Reading the interface between an antibody and a phage tail assembly protein

The target is a tail assembly protein, or possibly one domain of it, from an unclassified Sextaecvirus. The binder is an antibody Fv.

Target sequence: MARKKQITIKLEDAQGEVKEYKAGKIMARTTRDAMKMYSQFEQVDEKGNPVLSEVEQIDLMIELVADSIFRREDEVTYDSILDGVESDKLTDVLQECIMNAMGISEEDVKEVEEGK

Starting design: VH: QVQLQESGPGLVKPSETLSLTCTVSGGSISDGVAYYGWIRQPPGKGLEWIGSIYYSGSTYYNPSLKSRVTISVDTSKNQFSLKMNSMTAADTAVYYCARSDDEKTDDGNIYRRSEFQYWGQGTLVTVSS VL: QSALTQPPSVSGAPGQRVAISCTGSSADGEKVKFIHWYQQLPRTAPKLLIYGINKRPSGVPDRFSGSQSGTSASLVITGLQPEDEADYFCQSRIMFSNELVFGTGTKVTVL

The site combines a helical surface, including target Tyr38, Glu42, Ile58, Gln95 and Met99, with a loop running from Gln43 to Pro50. At the start, the heavy chain lies mainly along the loop and the light chain mainly against the helices. Residues are numbered sequentially along each chain, not by an antibody scheme.

All structures and binding changes here are computed, and none is measured in the lab. Each step makes one substitution in the working design, the best so far.

1. Is heavy-chain I110S predicted to weaken binding? Result: Yes, greatly, and it is not kept. Ile110, in CDR-H3, forms a backbone-to-backbone hydrogen bond with target Val44 and rests its side chain against that residue. With serine, the model cannot place the binder reliably. Serine offers the same backbone groups, so the branched, nonpolar side chain may be what holds this pairing in place.

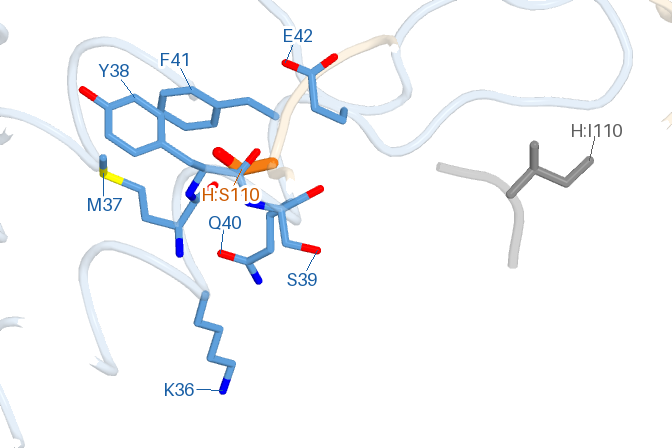
Heavy-chain I110S overlaid on the earlier pose near target Tyr38, Ser39 and Glu42, with the old side chain gray, the new one orange and target residues blue. These views use one predicted model apiece and draw its polar contacts as dashes; a bond that most other predictions lack is treated as absent in the text.

2. What is the expected binding outcome of light-chain F96L? Result: Probably diminished binding, so Phe96 stays. This CDR-L3 ring lies against target Glu54, Gln57, Ile58 and Thr91. Leucine keeps Gln57 and Ile58 but trades the others for Phe41 and Met61. It is still hydrophobic, which suggests that the broad ring simply fits this surface better.

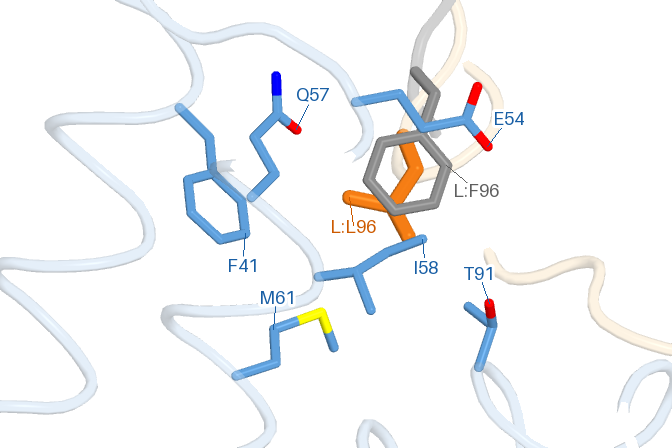
Light-chain F96L with target Phe41, Glu54, Gln57, Ile58, Met61 and Thr91.

3. Does heavy-chain Y111D strengthen the binder's modelled hold on the target? Result: No, the predicted hold gets much weaker, and the substitution is dropped. Tyr111, in CDR-H3, leans on target Ser39 and Gln43. With aspartate, the binder adopts a different pose that puts the new negative charge near target Asp67. That repulsion may add to the cost, but losing the ring could explain why the original pose is abandoned.

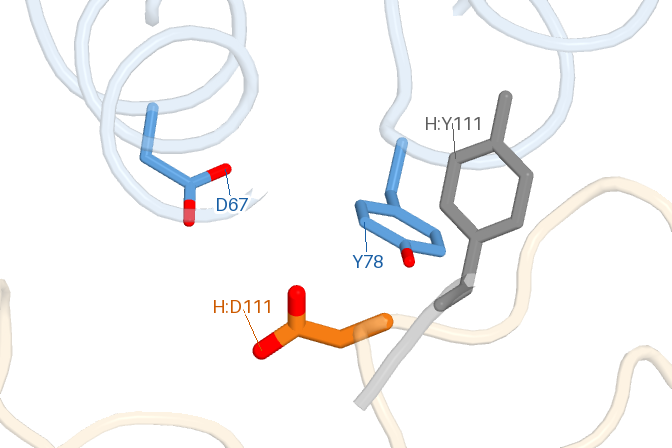
Heavy-chain Y111D near target Asp67 and Tyr78, with the old binder overlaid on the variant's pose.

4. How does light-chain I53L affect predicted affinity? Result: There is no discernible effect, and the working design is unchanged. Ile53, in CDR-L2, contacts target Ile104, whereas leucine only grazes Met35 and Met102. The heavy chain also loses contacts with target Lys47 and Asn49. The Ile104 contact therefore seems dispensable.

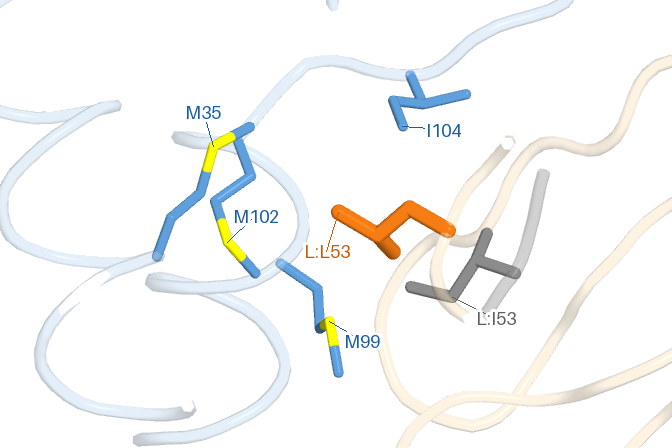
Light-chain I53L with target Met35, Met99, Met102 and Ile104.

5. Is light-chain F34S predicted to weaken binding? Result: Yes, it is, so Phe34 remains. This CDR-L1 ring sits against target Tyr38, Met99 and Met102, whose aromatic and sulfur-containing side chains suit a nonpolar partner. Serine makes no lasting contact, the pose shifts, and the backbone hydrogen bond from light-chain Val32 to target Gln95 disappears. The ring probably both covers the patch and steadies its own loop.

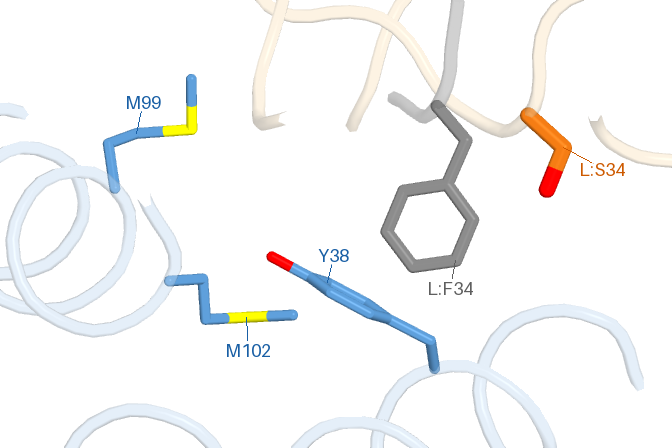
Light-chain F34S with target Tyr38, Met99 and Met102.

6. What is the expected binding outcome of heavy-chain Y111L? Result: Probably much diminished binding, and it is discarded. Where tyrosine lies against target Ser39 and Gln43, leucine leaves the complex without a trustworthy pose. Leucine is uncharged and nonpolar, so hydrophobicity alone appears unable to replace tyrosine.

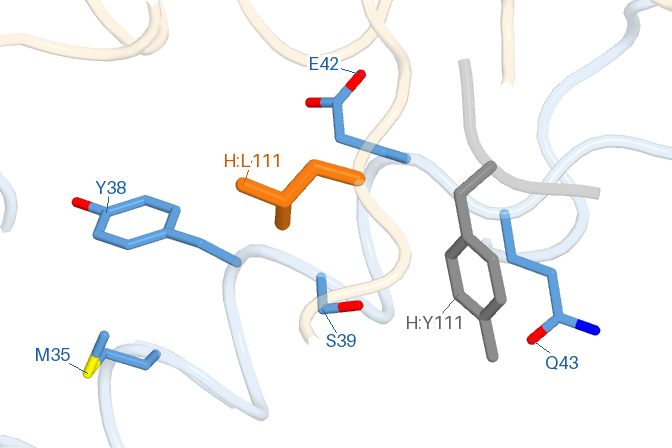
Heavy-chain Y111L overlaid on the earlier pose near target Ser39, Glu42 and Gln43.

7. Does light-chain M95I strengthen the modelled hold on the target? Result: No, predicted binding stays roughly where it was, and Met95 is retained. In CDR-L3, methionine touches target Gln95, while isoleucine touches Met61, as neighboring light-chain Phe96 now does too. One nonpolar contact seems to compensate for another.

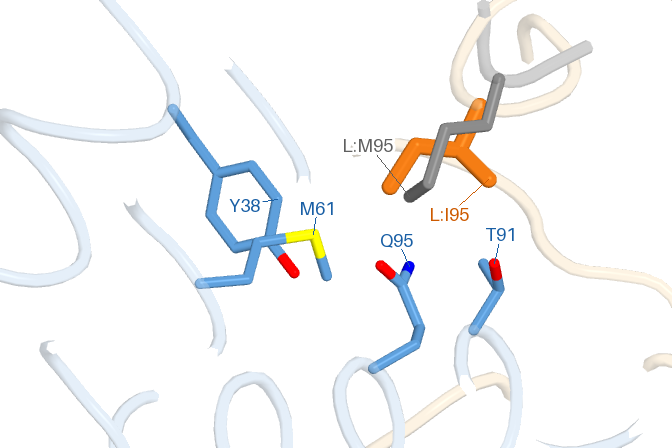
Light-chain M95I with target Tyr38, Met61, Thr91 and Gln95.

8. What does heavy-chain I110K do to predicted affinity? Result: It decreases sharply, so Ile110 stays. The pairing with target Val44 gives way to an uncertain placement of the binder. Lysine has plenty of carbon atoms, but its flexible, charged side chain is presumably a poor stand-in for compact isoleucine against a valine.

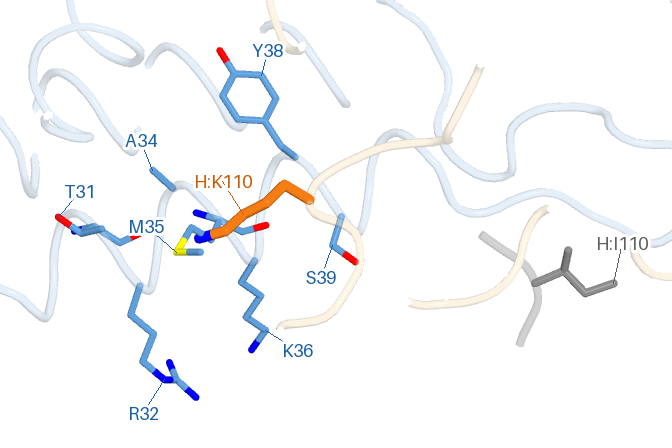
Heavy-chain I110K overlaid on the earlier pose near target Met35, Lys36, Tyr38 and Ser39.

9. Is light-chain K31S predicted to weaken binding? Result: No, it strengthens it, and this variant becomes the working design. Lys31, in CDR-L1, lies against target Asp92 without forming a salt bridge. Serine hydrogen-bonds to Asp92 and touches Thr91. Elsewhere in the light chain, Ser69 gains a hydrogen bond to target Lys5 and Met95 reaches Phe41, while Ile53 leaves Ile104. A short, well-placed hydroxyl apparently serves better than an opposite charge that is merely nearby.

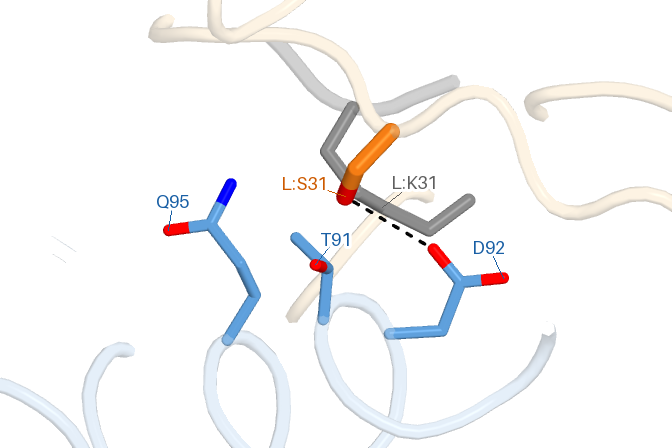
Light-chain K31S with target Thr91, Asp92 and Gln95.

10. What is the expected binding outcome of heavy-chain Y55T? Result: Probably diminished binding, so the working design keeps Tyr55. Neither residue at this CDR-H2 position touches the target consistently, so direct contacts do not explain the loss. Light-chain Ser69 loses target Lys5 and light-chain Met95 loses target Gln95, so the effect may be indirect.

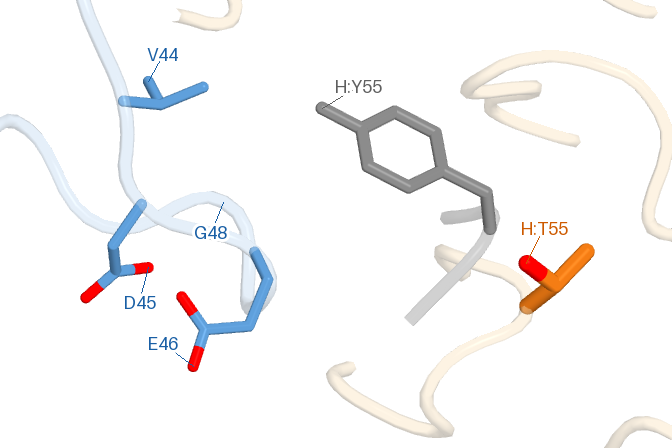
Heavy-chain Y55T with target Val44, Asp45, Glu46 and Gly48.

11. Does heavy-chain Y111H strengthen the modelled hold on the target? Result: No, predicted binding gets far weaker, and it is set aside. No dependable pose replaces the one in which tyrosine meets target Ser39 and Gln43. Histidine is aromatic, but smaller and more polar, so having a ring does not seem to be enough.

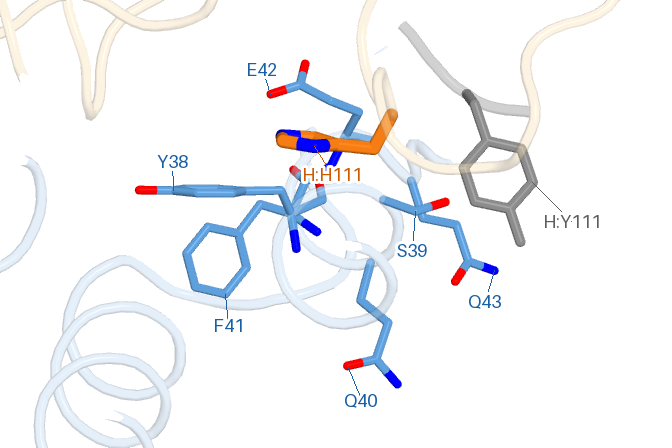
Heavy-chain Y111H overlaid on the earlier pose near target Ser39, Glu42 and Gln43.

12. How does light-chain F34Y affect predicted affinity? Result: It falls steeply, and Phe34 stays. In the working design, the ring contacts target Tyr38 and Met99. With tyrosine, the binder sits in a different pose, where the new residue touches and hydrogen-bonds to target Asp67. The original patch may have no room or polar partner for a hydroxyl. Together with F34S, this points to a need for a large, fully nonpolar side chain.

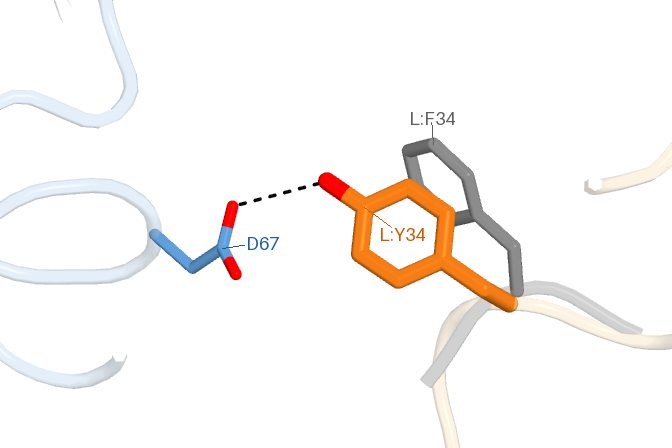
Light-chain F34Y near target Asp67, with the old binder overlaid on the variant's pose.

13. Is heavy-chain I110D predicted to weaken binding? Result: Yes, and it is not carried forward. Ile110 here pairs with the backbone of target Val44 and touches both Val44 and Glu46. Aspartate finds no stable partner, and the binder docks differently. Nearby Glu46 might repel it, but serine and lysine also fare poorly, so lost nonpolar packing is the likelier shared cause.

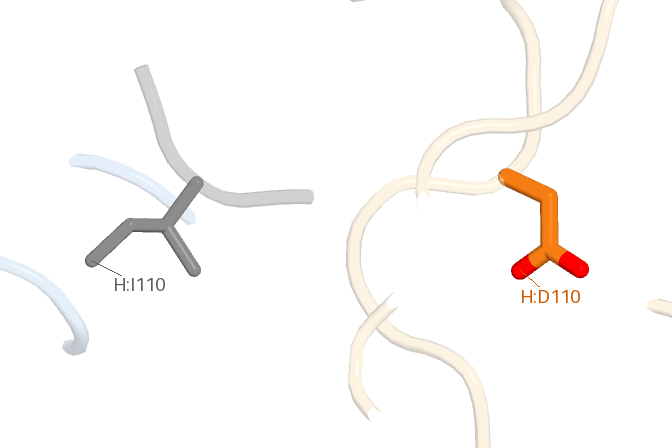
Heavy-chain I110D with the old binder overlaid on the variant's pose and no target residue close enough to draw.

14. What is the expected binding outcome of light-chain F96G? Result: Probably greatly diminished binding, so Phe96 is kept. The ring's contacts with target Glu54, Gln57 and Ile58 shrink to a faint brush with Glu54. The pose shifts, and light-chain Met95 loses target Phe41. Leucine brings a plain predicted loss and glycine a large one, consistent with a surface that needs side-chain bulk.

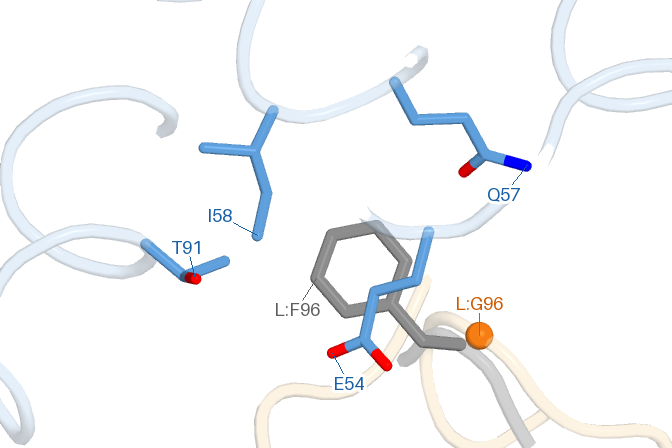
Light-chain F96G with target Glu54, Gln57, Ile58 and Thr91.

15. Does heavy-chain Y111R strengthen the modelled hold on the target? Result: No, the predicted hold is much weaker, and Tyr111 remains. Arginine gives up target Ser39 and Gln43 and lies against Glu42 without a salt bridge. The pose shifts, and new heavy-chain hydrogen bonds to the backbone of target Lys47 and Gly48 do not make up the loss. Acidic, aliphatic, smaller aromatic and basic replacements all do badly, suggesting that tyrosine's particular size and shape matter.

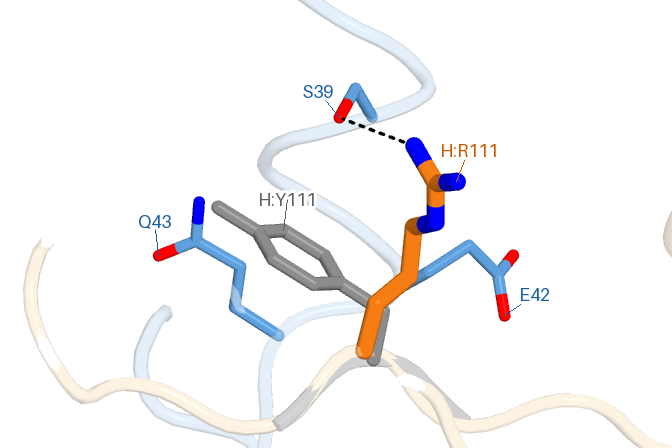
Heavy-chain Y111R with target Ser39, Glu42 and Gln43.

16. What does light-chain K33F do to predicted affinity? Result: It increases, and the substitution joins K31S in the working design. Lys33, in CDR-L1, forms a salt bridge with target Glu42, while phenylalanine packs against Tyr38 and Glu42. The pose shifts, and heavy-chain Ser56, Tyr60 and Arg112 gain hydrogen bonds to the backbone of target Glu46, Lys47 and Phe41, respectively. Light-chain Ser69 loses target Lys5. Heavy-chain Arg112 and light-chain Arg93 still pair with Glu42, so the lysine's charge may be redundant and a ring more useful.

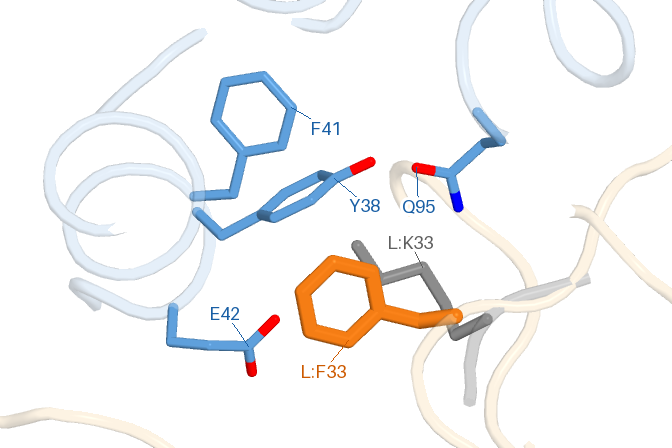
Light-chain K33F with target Tyr38, Phe41, Glu42 and Gln95.

The best design overall carries light-chain K31S and K33F. It is predicted to bind far better than the starting design, and its interface is modelled with confidence.

Final design: VH: QVQLQESGPGLVKPSETLSLTCTVSGGSISDGVAYYGWIRQPPGKGLEWIGSIYYSGSTYYNPSLKSRVTISVDTSKNQFSLKMNSMTAADTAVYYCARSDDEKTDDGNIYRRSEFQYWGQGTLVTVSS VL: QSALTQPPSVSGAPGQRVAISCTGSSADGESVFFIHWYQQLPRTAPKLLIYGINKRPSGVPDRFSGSQSGTSASLVITGLQPEDEADYFCQSRIMFSNELVFGTGTKVTVL

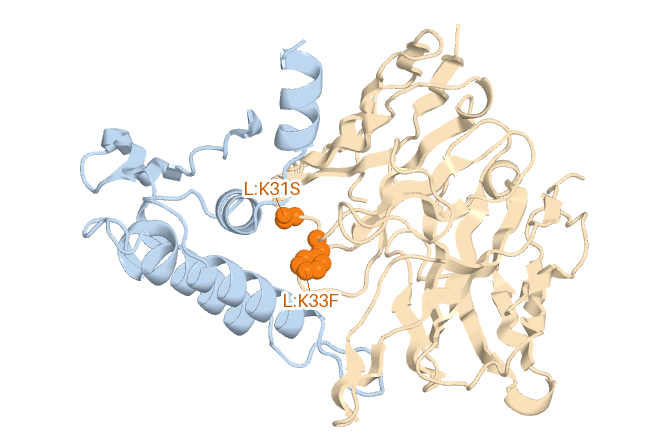
The whole final complex, with the target pale blue, the binder pale orange and side chains that differ from the start as orange spheres.

Along the target's loop and the helix leading into it, the predictions favor heavy-chain Ile110 against Val44 and heavy-chain Tyr111 against Ser39 and Gln43. Across the helical surface, they favor phenylalanine at light-chain 33 beside Tyr38 and Glu42, at 34 against Tyr38 and Met99, and at 96 against Glu54, Gln57 and Ile58. At light-chain 31, they prefer a small hydrogen-bond donor for target Asp92. The arginines that pair with target Glu42 persist, though their contribution is untested, and light-chain 53 and 95 each tolerate a similar nonpolar residue.

The predictions argue against polar or charged residues at heavy-chain 110, any of the tested replacements for heavy-chain Tyr111, and trimming heavy-chain Tyr55 to threonine. They also disfavor shrinking light-chain Phe34 or Phe96, or adding a hydroxyl to Phe34. Although the site is rich in acidic residues, both predicted gains replace a lysine with a neutral side chain, which suggests that a close fit matters more here than extra positive charge.